Fitting a nanobody to a CHC2 zinc finger domain

How can a binder cover exposed aromatic rings while also satisfying the polar and charged groups among them? That is the problem posed by this site on a CHC2 zinc finger domain-containing protein from an unclassified Faecalibacterium.

Target sequence: MSLYQKIKSAITVRQVGEMYGMEPDRHGMVCCPFHSDSDPSMKLNDTYYYCFGCGANGDAIDLTAKLFDLNPRQAAEKLASDFGLDPDKPPANAIALPPPSAA

Starting nanobody sequence: QVQLQESGGGLVQPGGSLRLSCAASGDIPYIYIEGWYRQSPGKQRELVATIDDDGFTIHVYSVKGRFTISRENAKNAWYLQMNSLKPEDTGVYYCHAFDEDLRQSWGQGTQVTVSS

The predicted pose of the binder on its target:
């Protein structure tokens, strides 16, 4: 399973927004960081984001790439690091997810 | 790819009503967001209303209380009921879909003209 597939299966776009400082409401709406907007215009859902003001859209990797001006590989690596998605071992950050009990 | 076709536009007097229809056809993917946009002469295309796959709707302030978006999933169609029309509502209305393949699709547009 590729790093991209691991990210898409483990992280919602809403979670990405929350990780990087956005405060979506119960409907997933935030002010868009990509255009001048004082009203919430961007939807963050499980598998996509979409801005009704400027049309910016994509998945979790696309959102991260655009927020940090990264290419897709860099964005995927950033998400893996920030969310503790190591292909060879469980998440290093116990705060995000406790490891499964061996019992 | 999904294909979208609007209908229901036309000439109407101020205070009148129109109902726009958007029919989706072709190979129809799961659609995340259905919408209506409009473009007045010399202006950029602007949002009018949307409905998402959770059923959450957005209507812009200038149309709130006068326009209502609705969806009929069995017919792969969504609608814009436009009441209390004003001259400033004049423009080309486009239906819009954003789907699970992260693609946007647009209709060709239907003219709405509100004039006495």
């Amino acid at each position: 399973m590729s790093l991209y597939q691991k990210i898409k299966s483990a992280i919602t776009v809403r979670q990405v927004g929350e990780m990087y400082g956005m405060e979506p409401d119960r409907h997933g709406m935030v002010c868009c960081p990509f255009h001048s907007d004082s009203d919430p215009s961007m939807k963050l859902n499980d598998t996509y984001y979409y801005c009704f003001g400027c049309g910016a859209n994509g998945d979790a990797i696309d959102l991260t790439a655009k927020l940090f001006d990264l290419n897709p590989r860099q964005a995927a690596e950033k998400l893996a690091s920030d969310f503790g998605l190591d292909p060879d071992k469980p998440p290093a950050n116990a705060i995000a997810l406790p490891p499964p009990s061996a019992a | 790819q999904v294909q979208l076709q609007e209908s229901g536009g036309g000439l109407v007097q101020p205070g009148g009503s129109l109902r726009l229809s958007c029919a989706a056809s072709g190979d129809i993917p799961y659609i995340y967001i259905e919408g209506w946009y409009r473009q007045s002469p010399g202006k950029q295309r602007e949002l009018v209303a949307t409905i998402d796959d959770d059923g959450f709707t957005i209507h812009v302030y200038s149309v709130k209380g006068r326009f209502t978006i609705s969806r009929e999933n069995a017919k792969n169609a969504w609608y814009l009921q436009m009441n209390s029309l004003k001259p400033e509502d004049t423009g080309v209305y486009y239906c819009h879909a954003f789907d699970e393949d992260l693609r946007q699709s647009w209709g060709q547009g239907t003219q709405v003209t509100v004039s006495s």

All structures and binding outcomes here are computed, and experiments might show otherwise. Numbering runs sequentially along each chain, not by an antibody scheme. Every edit is in the binder, and each mutant is built on the best design so far and compared with it.

Problem: Histidine 96 to isoleucine changes a CDR3 residue that lies against target Tyr50 and hydrogen bonds to it. Is the predicted effect beneficial, detrimental or neutral?

Solution: Strongly detrimental. The mutant has no reliably modelled binding position. Isoleucine offers neither a flat ring nor a side-chain hydrogen bond, and either loss could matter.

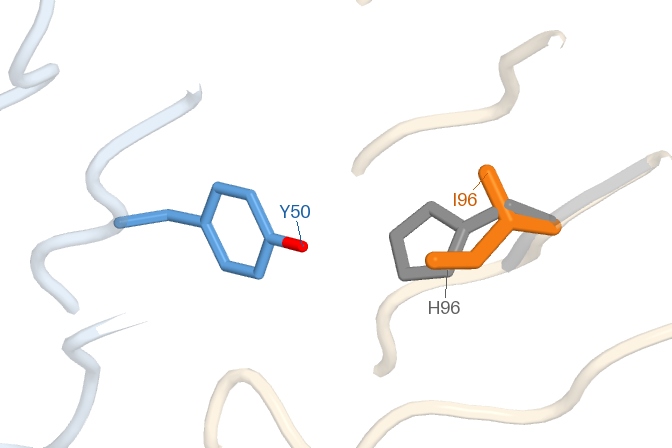
Histidine 96 to isoleucine, overlaid on the earlier pose beside target Tyr50, with the old side chain gray, the new one orange and the target blue. Dashes in these pictures mark polar contacts in a single prediction; some don't hold up in repeat predictions, and the text doesn't count them.

Problem: Phenylalanine 98 to threonine replaces a CDR3 ring resting on target Tyr48, Tyr50 and Asn57. Is predicted binding increased, decreased or unchanged?

Solution: Greatly decreased. No dependable complex emerges, probably because threonine is too small to span these tyrosines.

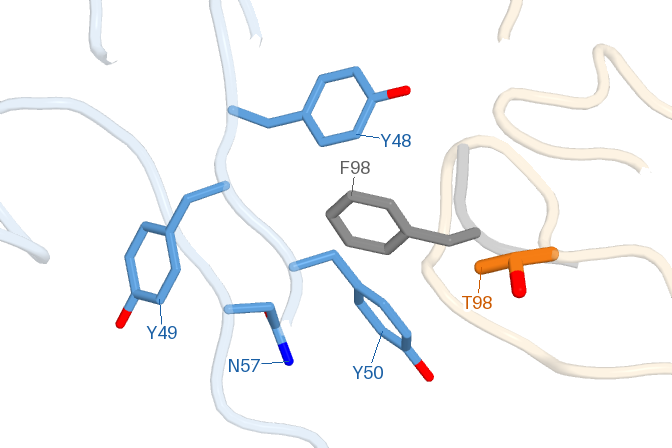
Phenylalanine 98 to threonine, near target Tyr48, Tyr50 and Asn57.

Problem: Tyrosine 32 to aspartate alters a CDR1 residue that touches target Tyr48 and hydrogen bonds to target Thr47. Does predicted binding improve on the best design so far?

Solution: No, it declines. Aspartate still meets Tyr48 but loses the hydrogen bond. A short side chain with its charge near the backbone may cover the ring poorly.

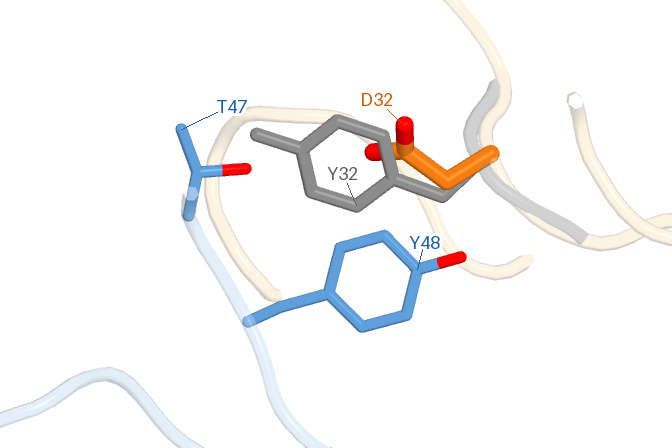
Tyrosine 32 to aspartate, near target Thr47 and Tyr48.

Problem: Take tyrosine 32 to leucine, phenylalanine 56 to tyrosine and arginine 103 to valine. Position 32 contacts target Thr47 and Tyr48, position 56 in CDR2 lies on target His27 and Met29, and position 103 in CDR3 has no lasting contact. Is the set predicted to be beneficial, detrimental or neutral?

Solution: Beneficial, and all three edits carry forward. Leucine keeps the Tyr48 contact without the Thr47 bond, tyrosine covers His27 and Met29, and valine finds no regular partner. These contacts do not explain the gain or single out an edit.

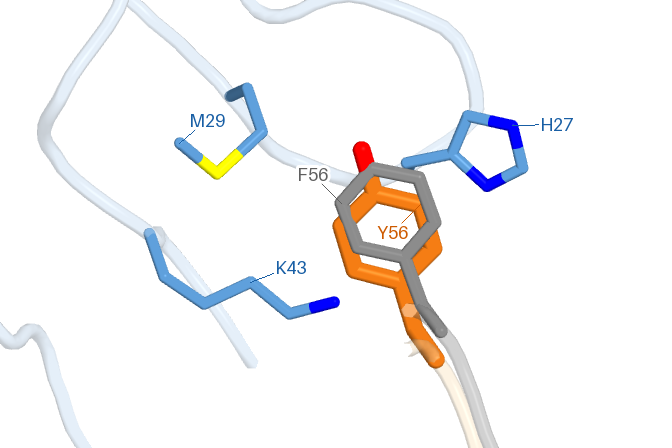
Phenylalanine 56 to tyrosine, near target His27, Met29 and Lys43.

Problem: Combine threonine 50 to isoleucine, tyrosine 56 to tryptophan and glutamine 104 to histidine. In CDR2, the threonine touches target Phe52 and the tyrosine touches target His27 and Met29. The CDR3 glutamine leans on target Tyr50 and hydrogen bonds to it. Does modelled binding increase, decrease or stay unchanged?

Solution: It decreases sharply. Each position keeps its packing partners, but histidine bonds to target Asn57 instead of Tyr50. The bulkier side chains may fit less well, though their effects cannot be separated.

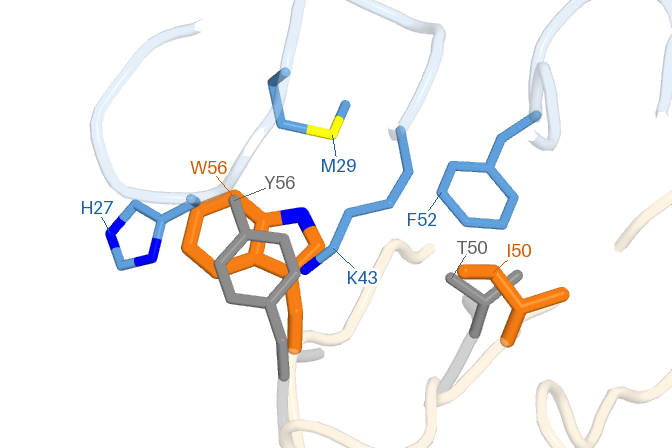
Tyrosine 56 to tryptophan and threonine 50 to isoleucine, near target His27, Met29 and Phe52.

Problem: Isoleucine 33 to glutamine changes a CDR1 contact with target Tyr48, Tyr50 and Phe52, while leucine 102 to isoleucine changes a CDR3 contact with target Gly58 and Asp59. Which label fits the prediction: beneficial, detrimental or neutral?

Solution: Severely detrimental. The binder cannot be placed with confidence. A polar amide among aromatic rings is a plausible cause, but the altered branching at 102 may contribute.

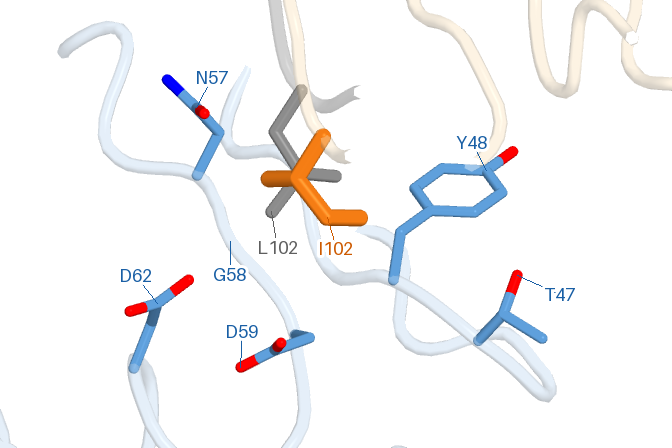
Leucine 102 to isoleucine, near target Tyr48, Gly58 and Asp59.

Problem: Isoleucine 31 to methionine in CDR1 and aspartate 99 to methionine in CDR3 replace residues with no persistent target contact. Is binding expected to improve?

Solution: Yes, it improves, and both edits are kept. Neither methionine engages the target consistently, and binder Gln104 loses its hydrogen bond and packing with target Tyr50. The contacts leave the gain unexplained, though an effect on loop shape is possible.

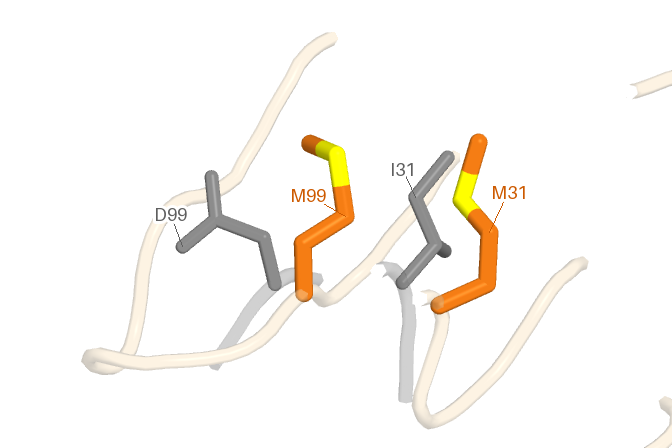
Isoleucine 31 to methionine and aspartate 99 to methionine, with no target residue close enough to draw.

Problem: Pair aspartate 54 to serine with phenylalanine 98 to methionine. The CDR2 aspartate forms a salt bridge with target Lys43 and a hydrogen bond with target Asn45, and the phenylalanine covers target Tyr48, Tyr50 and Asn57. Is computed binding increased, decreased or unchanged?

Solution: Greatly decreased. Methionine keeps the ring's partners, but serine has no stable contact. Binder Asp53 loses hydrogen bonds to target Asn45 and Tyr48, although binder Tyr37 gains one to target Tyr50 and binder Tyr56 reaches target Met29. The thinner polar network in CDR2, the missing ring or both could be responsible.

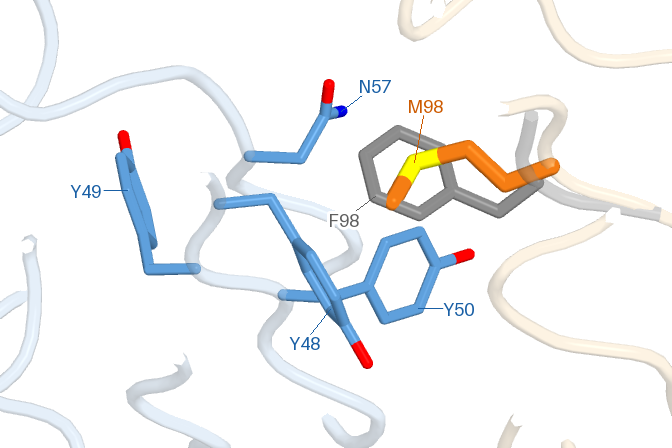
Phenylalanine 98 to methionine, near target Tyr48, Tyr50 and Asn57.

Problem: Consider aspartate 52 to proline, isoleucine 58 to valine and glutamine 104 to arginine. In CDR2, the aspartate forms a salt bridge with target Lys43 and the isoleucine rests on target Met29 and Phe52. The glutamine now only grazes target Tyr50 and Asn57. Does predicted binding improve?

Solution: No, it declines. Proline touches Lys43 without pairing its charge, valine scarcely reaches its partners, and binder Asp54 loses its bond to target Asn45. Arginine lies along Tyr50 and hydrogen bonds to it, apparently without making up for these losses.

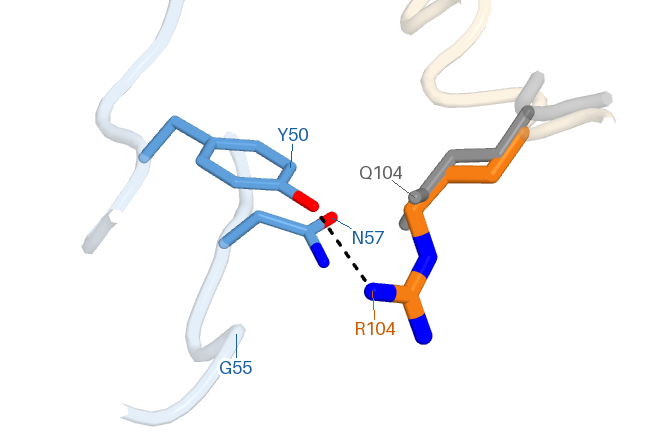
Glutamine 104 to arginine, near target Tyr50, Gly55 and Asn57.

Problem: Isoleucine 58 to valine trims the residue on target Met29 and Phe52, while leucine 102 to phenylalanine enlarges the one on target Gly58. Is the modelled effect beneficial, detrimental or neutral?

Solution: Roughly neutral, so neither edit is kept. Valine loses Phe52, phenylalanine spreads over target Tyr48, Gly58 and Asp59, and binder Gln104 regains its bond to target Tyr50. Gains and losses may cancel.

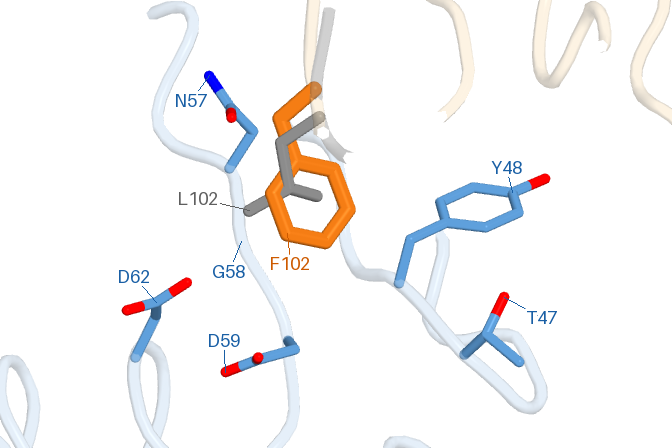
Leucine 102 to phenylalanine, near target Tyr48, Gly58 and Asp59.

Problem: Leucine 32 to isoleucine rearranges the side chain touching target Tyr48. Is predicted binding increased, decreased or unchanged?

Solution: Greatly decreased. The Tyr48 contact survives, but binder Asp53 loses its bonds to target Asn45 and Tyr48, and binder Asp54 loses its salt bridge to target Lys43. Isoleucine branches at the beta carbon, next to the backbone, and may distort the loop. The lost bonds could be a symptom of that rather than the cause.

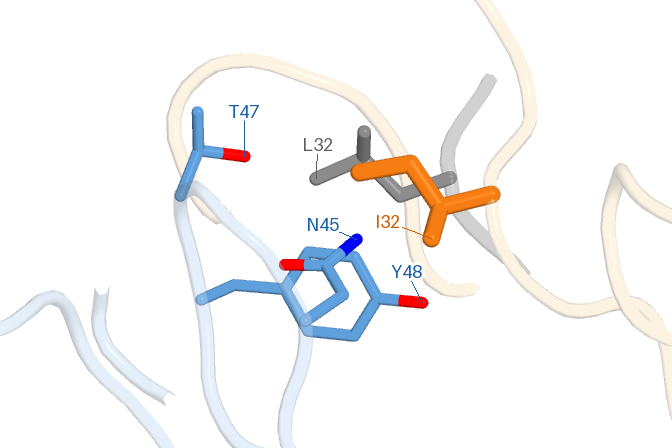
Leucine 32 to isoleucine, near target Asn45, Thr47 and Tyr48.

Problem: Isoleucine 33 to leucine reshapes the residue lying against target Tyr48, Tyr50 and Phe52. Does computed binding improve on the best design so far?

Solution: Yes, it improves, and the edit carries forward. Leucine meets the same rings, binder His96 and Gln104 gain hydrogen bonds to target Tyr50, and binder Asp52 settles against target Lys43. Leucine's shape probably seats the binder better. The Asp53 bonds and Asp54 salt bridge lost in the previous mutant disappear here too, so they seem dispensable.

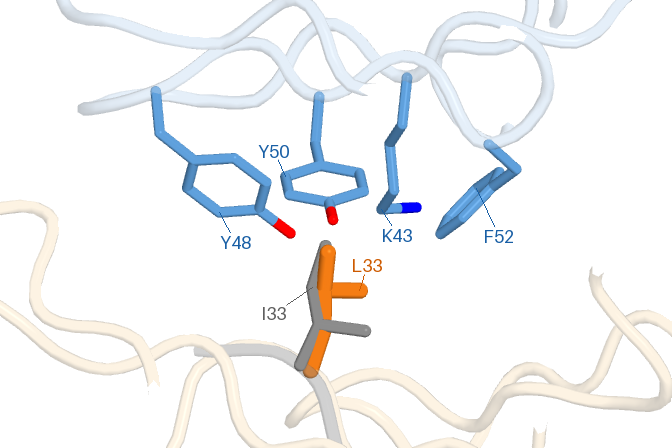
Isoleucine 33 to leucine, near target Lys43, Tyr48, Tyr50 and Phe52.

Problem: Tyrosine 56 to arginine replaces the ring resting on target His27. Is the prediction beneficial, detrimental or neutral?

Solution: Detrimental. Arginine only brushes His27. Its flexible chain likely packs less well than a ring, and its positive charge may be unwelcome near target Arg26 and Lys43.

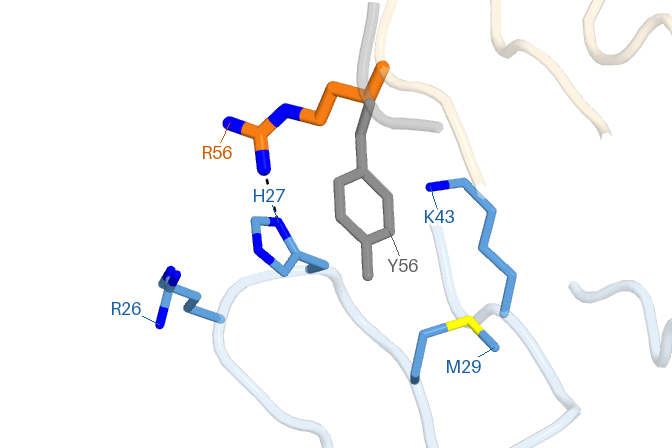
Tyrosine 56 to arginine, near target Arg26, His27, Met29 and Lys43.

Problem: Leucine 32 to threonine and tyrosine 56 to histidine change the residues on target Tyr48 and His27, respectively. Does modelled binding rise, fall or hold?

Solution: It falls steeply, even though both contacts remain and histidine adds a hydrogen bond to His27. Threonine shares isoleucine's beta branch, which suggests a similar difficulty at 32, but neither edit is tested alone.

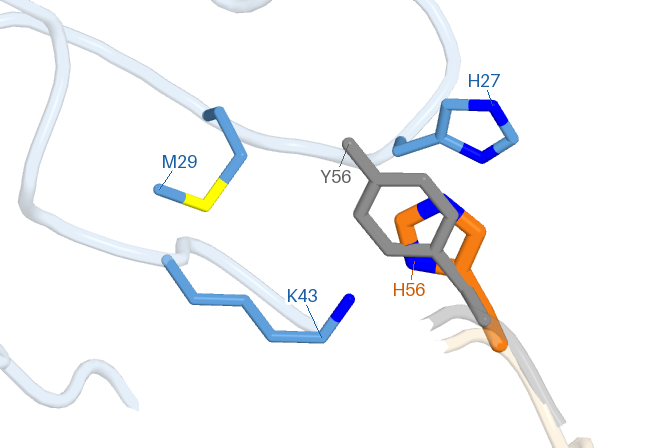
Tyrosine 56 to histidine, near target His27, Met29 and Lys43.

Problem: Combine leucine 32 to valine, histidine 96 to tyrosine and phenylalanine 98 to histidine. The leucine touches target Tyr48, the old histidine packs and hydrogen bonds with target Tyr50, and the phenylalanine spans both rings and target Asn57. Is binding expected to improve?

Solution: No, it declines sharply, and no trustworthy pose is found. Valine brings a beta branch, tyrosine may crowd position 96, and histidine makes position 98 more polar. Any of these could contribute.

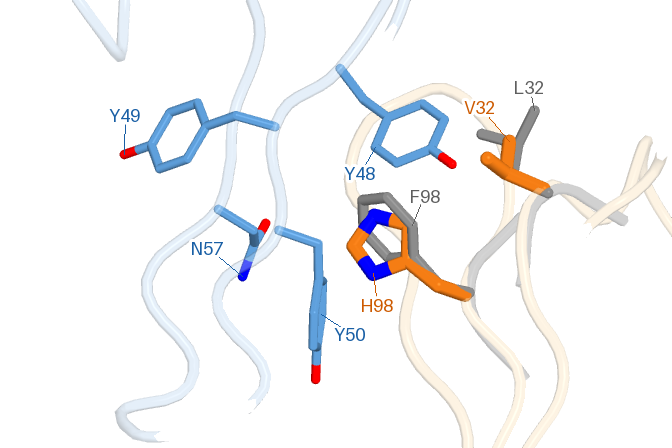
Phenylalanine 98 to histidine and leucine 32 to valine, overlaid on the earlier pose near target Tyr48, Tyr50 and Asn57.

Problem: Leucine 32 to valine, histidine 96 to isoleucine and phenylalanine 98 to tryptophan alter those same contacts with target Tyr48, Tyr50 and Asn57. Is the computed effect beneficial, detrimental or neutral?

Solution: Strongly detrimental, again without a reliable placement. Isoleucine at 96 is already damaging alone in the starting design, so this mutant says little about tryptophan itself.

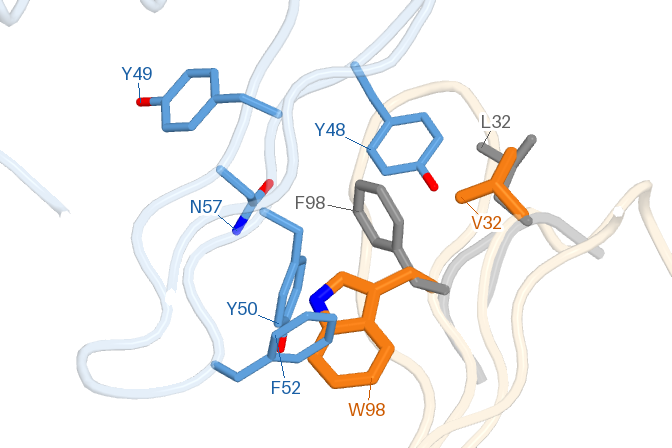
Phenylalanine 98 to tryptophan and leucine 32 to valine, overlaid on the earlier pose near target Tyr48, Tyr50, Phe52 and Asn57.

Problem: Leucine 32 to methionine removes the branch from the residue on target Tyr48. Is predicted binding increased, decreased or unchanged?

Solution: Essentially unchanged, and leucine stays. Methionine also lies against Tyr48, probably supplying a similar nonpolar surface.

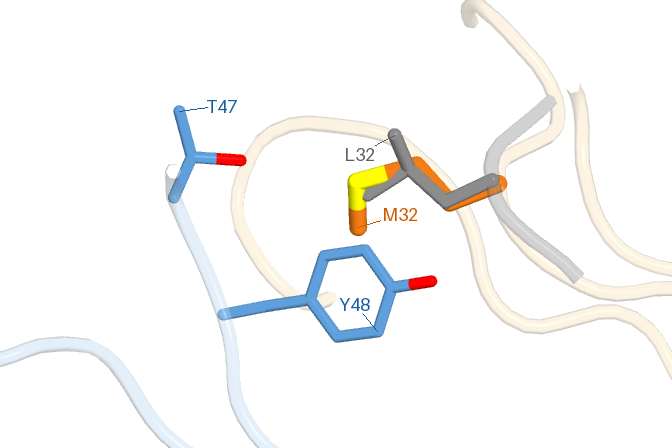
Leucine 32 to methionine, near target Thr47 and Tyr48.

Problem: Leucine 32 to glutamate puts a charge on the residue touching target Tyr48. Does modelled binding improve?

Solution: No, it is on a par, and leucine again stays. Glutamate keeps the Tyr48 contact, while binder Gln104 loses its bond to target Tyr50. Being longer than aspartate, glutamate may lay its carbons against the ring while holding its charge clear.

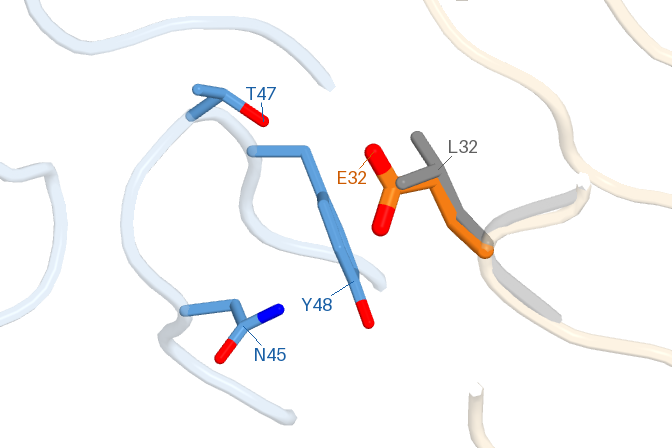
Leucine 32 to glutamate, near target Asn45, Thr47 and Tyr48.

The best design overall carries isoleucine 31 to methionine, tyrosine 32 to leucine, isoleucine 33 to leucine, phenylalanine 56 to tyrosine, aspartate 99 to methionine and arginine 103 to valine. Its interface is modelled with confidence, and its predicted binding is far better than that of the starting design.

Final sequence: QVQLQESGGGLVQPGGSLRLSCAASGDIPYMLLEGWYRQSPGKQRELVATIDDDGYTIHVYSVKGRFTISRENAKNAWYLQMNSLKPEDTGVYYCHAFMEDLVQSWGQGTQVTVSS

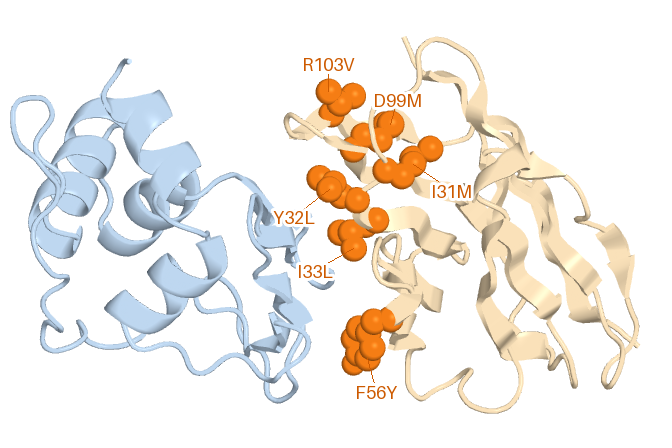
The whole final complex, with the target pale blue, the binder pale orange and the side chains that differ from the start as orange spheres.

The predictions favor a binder that closely fits target Tyr48, Tyr50 and Phe52. At its core are a nonpolar leucine at 33, a hydrogen-bonding histidine at 96 and a flat phenylalanine at 98. Around them, binder Leu47, Thr50 and Ile58 cover target Phe52, binder Leu102 rests on target Gly58, and binder Gln104 adds an apparently optional bond to target Tyr50.

At the edges, the predictions favor binder Asp52 paired with target Lys43 and a tyrosine ring at 56 against target His27. Binder position 32 accepts leucine, methionine or glutamate, which all reach target Tyr48 without branching beside the backbone. The methionines at 31 and 99 are favored as a pair, despite lacking lasting contacts.

The predictions argue against beta branching or aspartate at 32, arginine at 56, and giving up the rings at 96 and 98. They also cast doubt on a polar residue at 33, although that edit appears only alongside another. On this surface, they tend to reward side-chain shape more dependably than an added hydrogen bond.